Substitutions in a minibinder against a halobacterial luciferase domain-containing protein

The target was a luciferase domain-containing protein from Halobacteria.

Target sequence: MSSTTPSREQLVDELTATVATWPGIEVAPHRFEGSEFTLGPREVGHVHRFGILDINYPRRLRDTLIDEGRTGEHHVVPDSGWTTFRIRTGADLEPARWLLRLSYLYHVATLRRRPELAGVVGDVDVEGELDAMSPSPRVRESFDRVLD

Starting minibinder sequence: MTPYERYLAAKKEWLEDGEREFKAILASRGLSRADFADEDDYENQLFAMAFKTGDYTEPYRAYKASR

Backbone model:
């Protein structure tokens, strides 16, 4: 038998530790004993201690992800680019990581439009990583304008 | 006012206050609205700032309950 079934707090800590390794990511305290993930002046998302993971995307990407059932409307601002994904079990960690990485790649690409901020993110291969994540065609297409 | 109208008014006020602070932060970093991909991108980061300080969920929930 496993020594314990991980709590939502343990799952949140594990996700946070993974995200903290991403180039350019800074982790800071967020309300409700949570953590927020920033990339220079941009917030990628934040997670509450109780497993509420809030992530933002361009509106079209957000709508596509919700239509595909990968995440849901934000619990406070449902008419925005923000989404809410609920982490309940260990099986939710990889989908949570995938969703955060997707947003991260968008923010990396956007940040690189400013030369003085491009150094924040180093040499992340946005296009290569995006392709490796096996996104749906609609998700992949939502990056076209940012990668131009 | 209807619950929907109250929600819109609360959101507008919350966003106006948040945007004033957000613009000051952007200016201190040498950034402006032009540095965002589009208006939705700007709004997302304005919401990120506003989440740190405010709570407008009550008017939204009252609106949803009224439908």
């Amino acid at each position: 038998m496993s020594s314990t079934t991980p709590s939502r707090e343990q799952l949140v800590d594990e996700l946070t530790a993974t995200v903290a390794t991403w180039p350019g990511i800074e982790v800071a305290p967020h309300r409700f004993e949570g953590s927020e993930f920033t990339l220079g002046p941009r917030e990628v998302g934040h997670v509450h201690r109780f497993g509420i993971l809030d992530i933002n995307y361009p509106r079209r990407l957000r709508d596509t992800l919700i239509d595909e059932g990968r995440t849901g409307e934000h619990h406070v601002v449902p008419d925005s680019g923000w989404t809410t994904f609920r982490i309940r079990t260990g099986a939710d960690l990889e989908p949570a990581r995938w969703l955060l990485r997707l947003s991260y790649l968008y923010h990396v690409a956007t940040l690189r439009r400013r030369p003085e901020l491009a150094g924040v993110v180093g040499d992340v291969d946005v296009e290569g990583e995006l392709d490796a994540m096996s996104p749906s065609p609609r998700v992949r297409e939502s990056f076209d304008r940012v990668l131009d | 006012m209807t619950p929907y109208e109250r929600y819109l008014a609360a959101k507008k006020e919350w966003l106006e206050d948040g945007e004033r602070e957000f613009k000051a932060i952007l200016a201190s970093r040498g950034l402006s609205r032009a540095d965002f991909a589009d208006e939705d991108d700007y709004e997302n980061q304005l919401f990120a700032m506003a989440f740190k300080t405010g709570d407008y969920t009550e008017p939204y929930r009252a609106y949803k309950a009224s439908r």

All structures and outcomes described here were computed, and none rests on a measured affinity.

The first mutant carried Q45→Y in the binder's second helix. The starting sequence, which served as the working design, could not be placed reliably on the target, so the contacts of Q45 were unknown. The substitution was predicted to weaken the interaction. The mutant's placement was also uncertain, leaving no structural explanation.

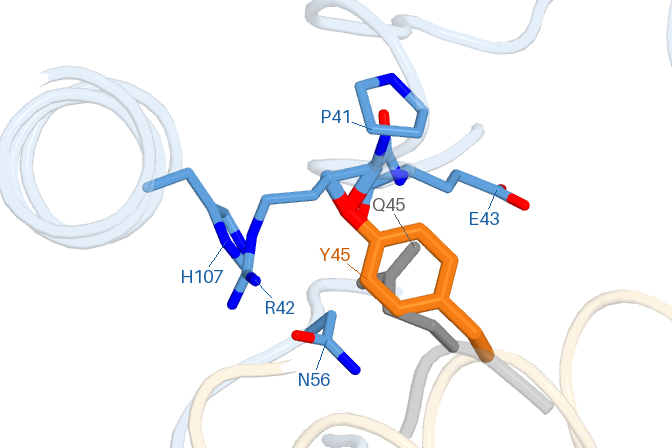
Q45→Y, with the old side chain in gray, the new one in orange and target residues including R42 and E43 in blue. The close-ups each come from a single predicted structure, whose polar contacts are dashed; the description keeps to bonds found in a majority of the models.

F36→W + E43→I + N44→I enlarged a binder loop residue and made two second-helix positions hydrophobic, all without known partners. The variant showed poorer predicted binding and no dependable binding mode.

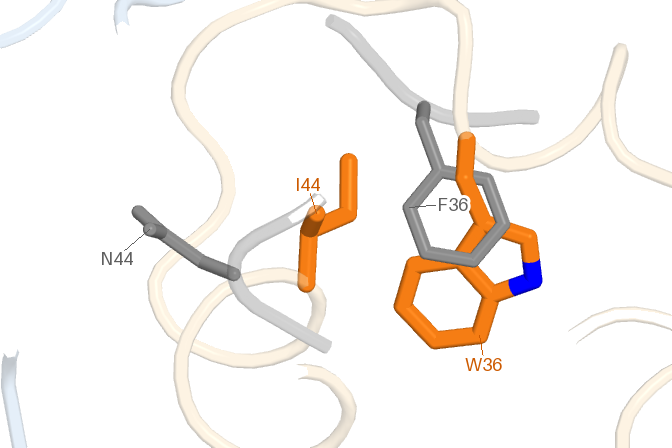
N44→I and F36→W, with the old binder laid onto the new pose and no target residue near enough to draw.

K11→E + D40→E reversed a charge in the first helix and lengthened an acidic side chain in the second. The modelled interaction lost strength against the working design, and its geometry remained unresolved.

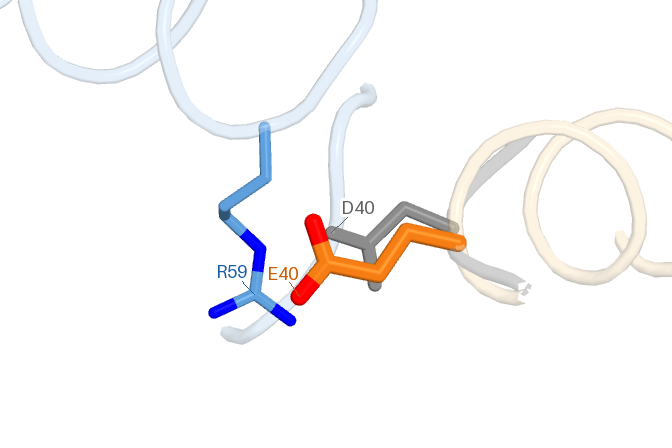
D40→E beside target R59.

N44→S shortened a polar side chain in the second helix. Predicted binding worsened, with no trustworthy contacts to indicate why.

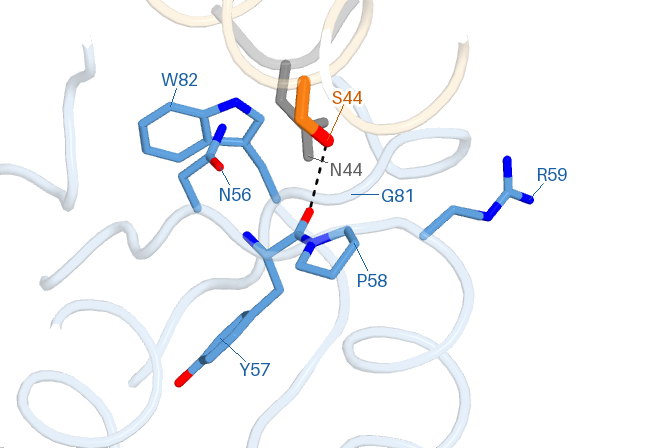
N44→S with target N56, P58, G81 and W82.

T57→R placed a long, positive side chain in the third helix. It left the computed interaction about the same and the placement still uncertain, and was not kept.

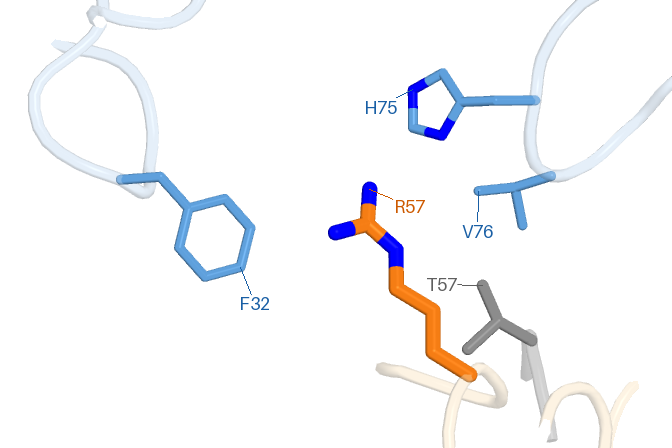
T57→R with target F32, H75 and V76.

R29→I + E43→M + Q45→T removed a charge from each of the first two helices and shortened a glutamine. This variant showed poorer predicted binding, again without a settled orientation.

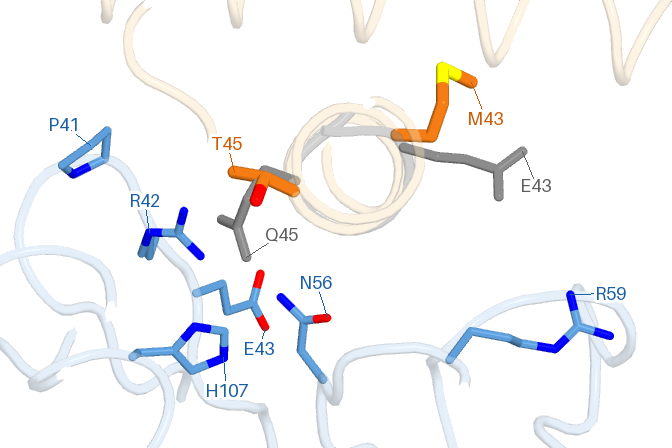
Q45→T and E43→M with target R42, E43 and R59.

R29→E + D40→N + F51→H reversed a first-helix charge and, in the second helix, neutralized an acid and made a ring more polar. The modelled interaction lost strength, and the complex was too uncertain to interpret.

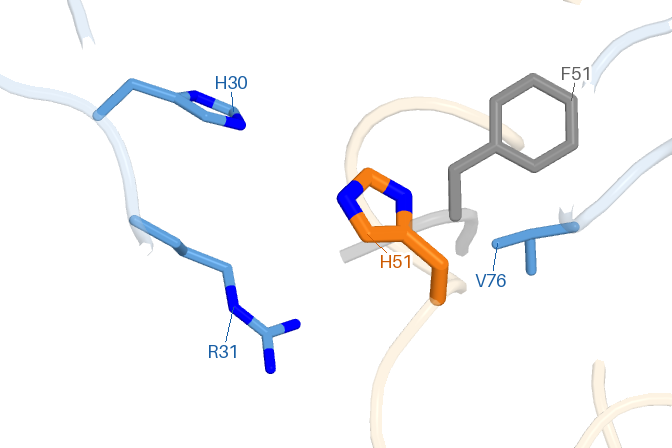
F51→H with target H30, R31 and V76, the old binder laid onto the new pose.

I25→F replaced a branched first-helix residue of unknown contacts with an aromatic one. Predicted binding improved greatly, and this became the working design. The binder now had a well-defined position, with F25 against target P41. Aromatic faces pair well with proline rings, and this contact plausibly anchored the complex.

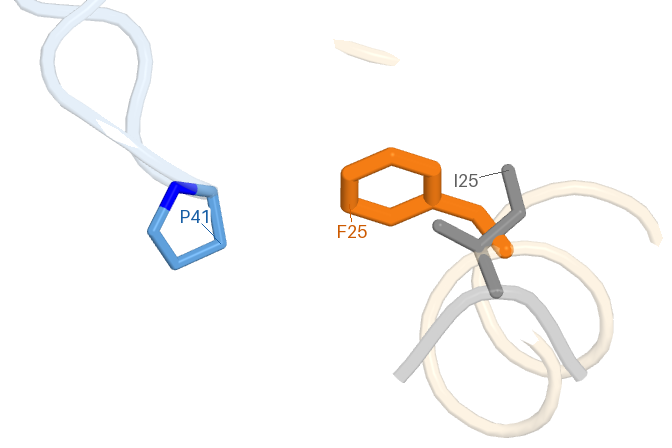
I25→F beside target P41.

N44→V + Q45→R altered two second-helix residues. N44 had touched target N56, G81 and W82 and hydrogen-bonded to the backbone of Y57 and G81, while Q45 had lain against target R42 and bonded to the E43 backbone. The pair greatly weakened the predicted interaction, and reliable placement was lost. Valine cannot form side-chain hydrogen bonds and arginine may have repelled target R42, but the two effects were not separated.

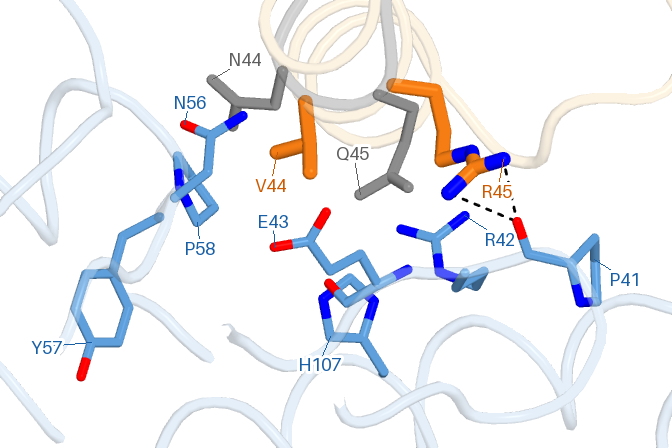
N44→V and Q45→R with target R42, E43, N56 and Y57.

N44→S + F51→S shortened the same asparagine and removed a second-helix ring that had rested against target H46, H74, V77 and W82. The variant showed better predicted binding and became the working design. S44 touched target N56 and P58, S51 hydrogen-bonded to target W82, and binder Y7 and K11 gained hydrogen bonds to target D79, with K11 also forming a salt bridge. The smaller residues may have let the first helix settle toward that aspartate.

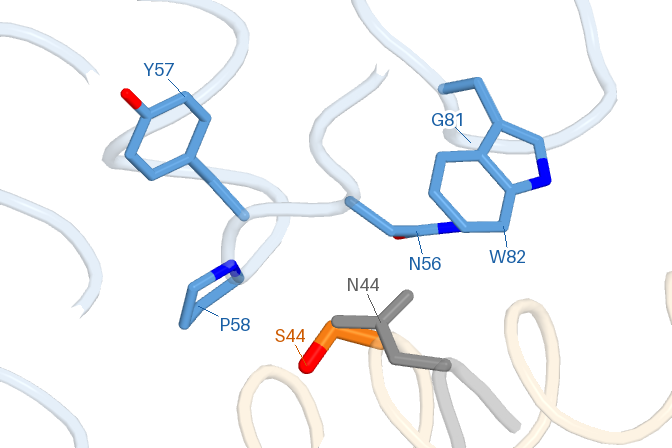
N44→S with target N56, Y57, P58, G81 and W82.

S51→F restored the ring in place of the serine bonded to target W82. The modelled interaction lost strength against the working design. The ring recovered its former packing, but the hydrogen bonds from position 51 to target W82 and from binder Y7 and K11 to target D79 disappeared. A small polar residue apparently suited this site better than a bulky one.

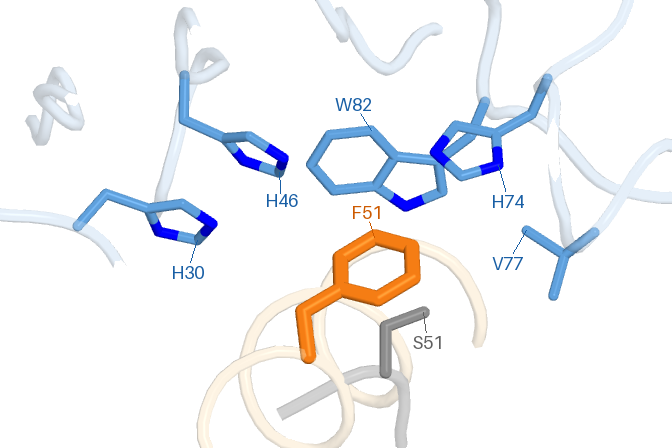
S51→F with target H46, H74, V77 and W82.

Y7→M + F36→Q + D40→E touched three regions. First-helix Y7 had bonded to target D79, loop residue F36 had leaned on target R42, and second-helix D40 had formed a salt bridge with target R59 and a hydrogen bond to the R60 backbone. Predicted binding worsened sharply, leaving no credible placement. The loss of either ring, or the longer acid, could have been responsible.

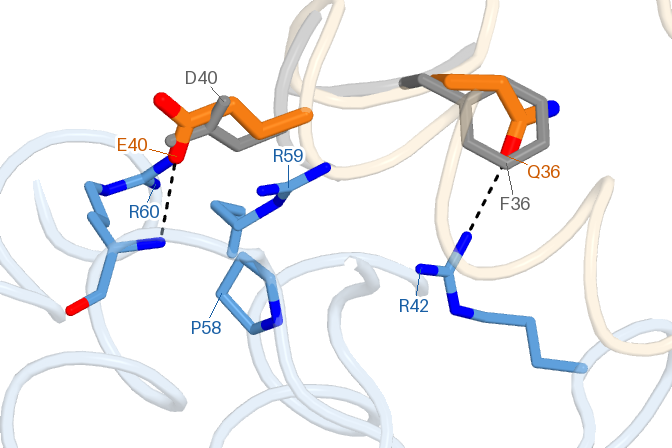
D40→E and F36→Q with target R42, P58, R59 and R60.

S44→N + F47→Y changed second-helix residues that had touched target N56 and P58, and target S80 and G81, respectively. The pair was predicted to weaken the interaction greatly. N44 hydrogen-bonded to target N56 and the Y57 backbone, while Y47 kept target S80 but lost G81. Binder K11, F36 and D40 also lost contacts, suggesting a wider shift.

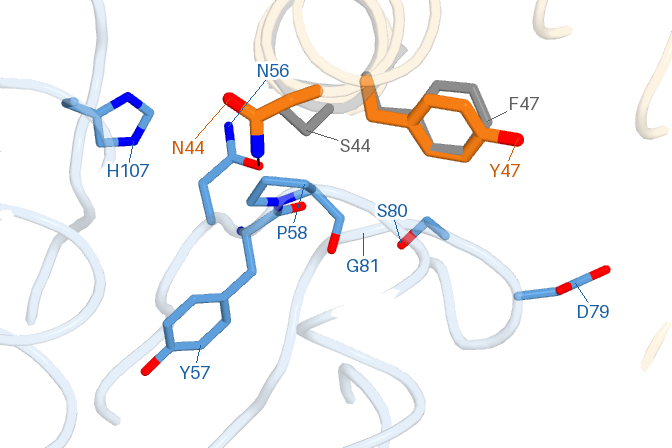
S44→N and F47→Y with target N56, Y57, S80 and G81.

S44→N alone replaced the serine beside target N56 and P58. The variant showed much poorer predicted binding. The local contacts did not explain this, since N44 regained its hydrogen bonds to the target backbone at Y57 and G81. Elsewhere, binder Y7 and K11 lost their hydrogen bonds to target D79, and binder F36 left target R42.

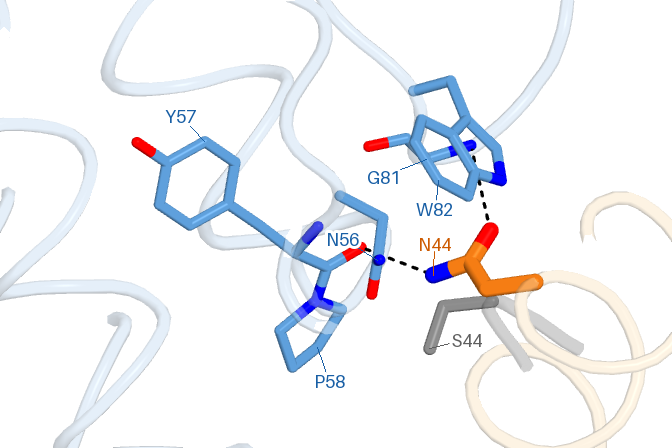
S44→N with target N56, Y57, G81 and W82.

L31→I + F47→Y + T57→E changed a loop residue on target P41, the ring on target S80 and G81, and a third-helix residue on target V76. The computed interaction lost much of its strength. I31 and E57 retained those partners, whereas Y47 again lost target G81 and binder Y60 parted from target V77. This pointed toward the tyrosine without isolating it.

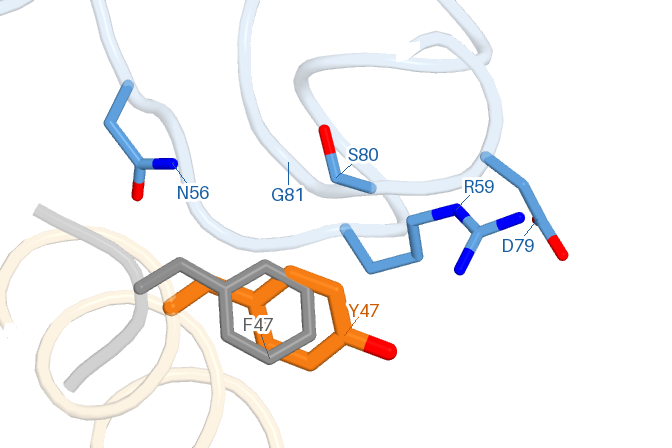
F47→Y with target D79, S80 and G81.

F47→Y alone added a hydroxyl to the ring lying on target S80 and G81. Predicted binding worsened greatly. Y47 touched only target S80, and binder Y60 again lost target V77. Every mutant with this tyrosine gave up the ring's contact with G81, so the hydroxyl probably fitted poorly against this target loop.

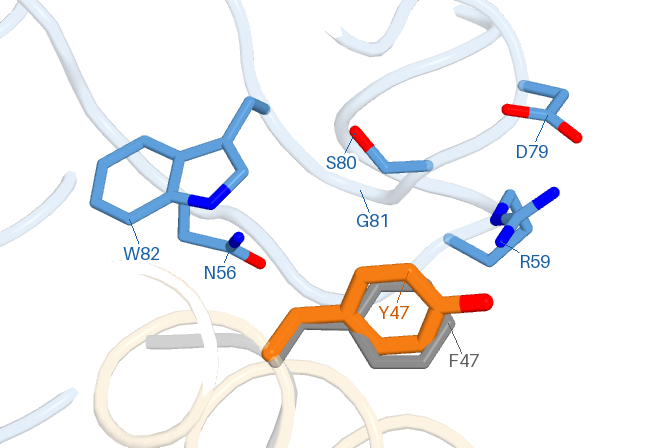
F47→Y with target S80, G81 and W82.

Y56→V removed a binder loop tyrosine that had contacted target V77 and D79 and hydrogen-bonded to D79 and the S80 backbone. It greatly weakened the modelled interaction. V56 reached only target V76, and binder Y7 and K11 also lost their hydrogen bonds to target D79. In this background, new contacts such as binder W14 on target V77 apparently could not offset the lost polar network.

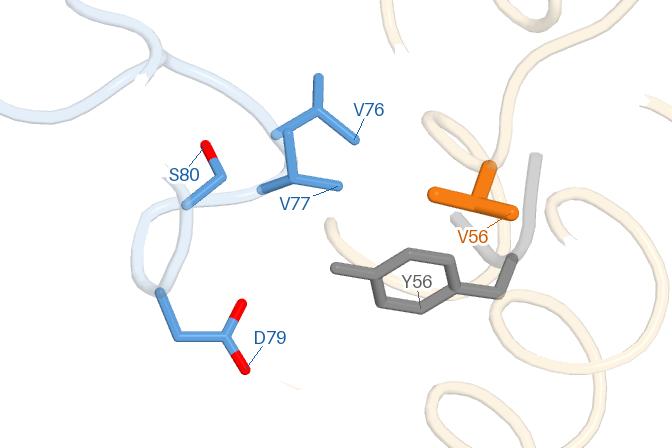
Y56→V with target V76, V77, D79 and S80.

Y7→Q + L31→I + Q45→Y altered the first-helix partner of target D79, the loop partner of target P41 and the second-helix partner of target R42 and E43. The variant showed far poorer predicted binding. It could not be positioned with confidence, so no single substitution could be blamed.

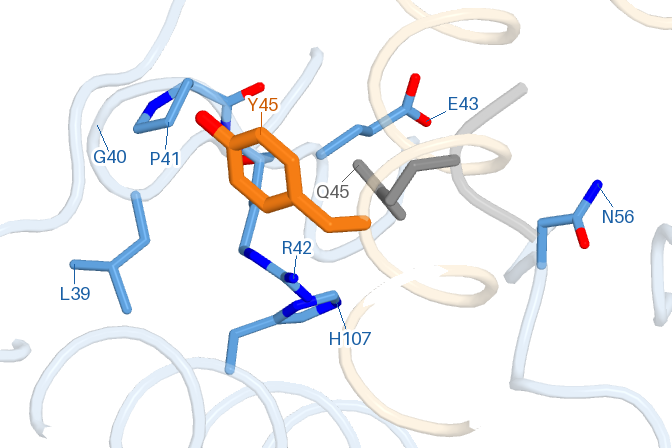
Q45→Y with target P41, R42 and E43, the variant laid onto the earlier design's pose.

S44→N + F47→I + Y56→V replaced the serine on target N56 and P58, the ring on target S80 and G81, and the tyrosine bonded to target D79 and S80. The predicted interaction gained strength over the working design, and all three substitutions were kept. N44 bonded to the target backbone at Y57 and G81, I47 lay against target W82, and V56 only grazed target V76 and V77. Binder Y7 and K11 left target D79, Y7 bonding to the target V76 backbone instead. Because S44→N and Y56→V had each been strongly unfavorable alone, isoleucine may have permitted a different fit, although its contribution was never isolated.

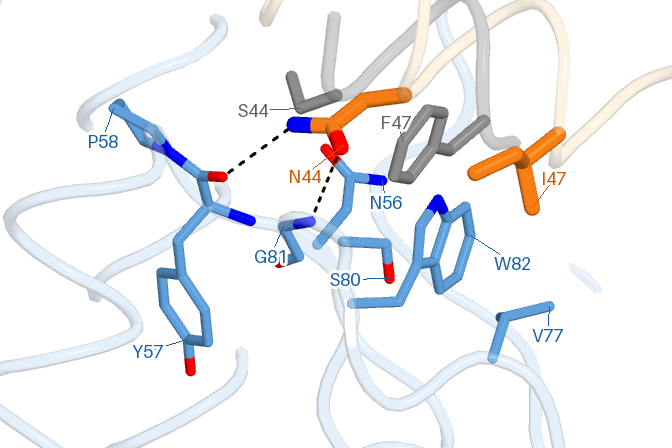
S44→N and F47→I with target N56, Y57, G81 and W82.

This mutant was the best design overall, with a confidently modelled interface and far better predicted binding than the start, from which it differed by I25→F + F47→I + F51→S + Y56→V.

Final sequence: MTPYERYLAAKKEWLEDGEREFKAFLASRGLSRADFADEDDYENQLIAMASKTGDVTEPYRAYKASR

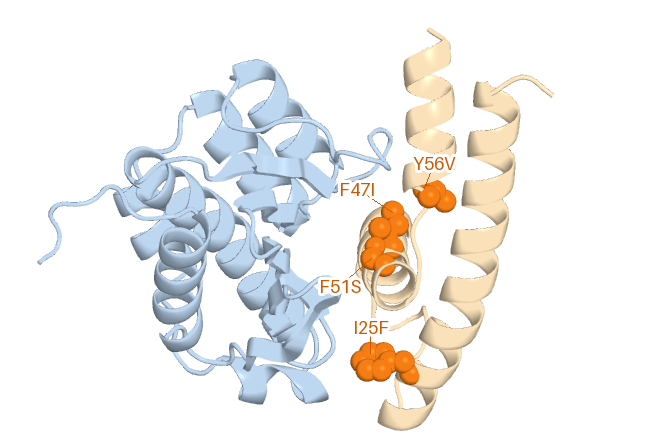
The final complex, with the target in pale blue, the binder in pale orange and side chains differing from the start as orange spheres.

The predictions favored an aromatic residue at binder position 25, which joined L31 against target P41, and a small polar residue at position 51. The second helix formed the center of the interface, with amides at 44 and 45 bonding to the target backbone and aliphatic I47 and A48 resting on target W82. Binder Y7, W14, T57 and Y60 provided a largely aromatic surface for the target loop from H75 to P78. Complementary charges completed the site, pairing binder D35, D41 and D55 with target R114, R42 and R31, respectively, and binder K52 with target E36 and E43.

The predictions disfavored tyrosine at binder position 47, a return to phenylalanine at 51, and every mutant that replaced D40 or Q45, although most of those carried other substitutions. They also favored choosing positions 44, 47 and 56 as a set: serine and tyrosine were preferred alongside F47, whereas asparagine and valine did best when introduced together with I47.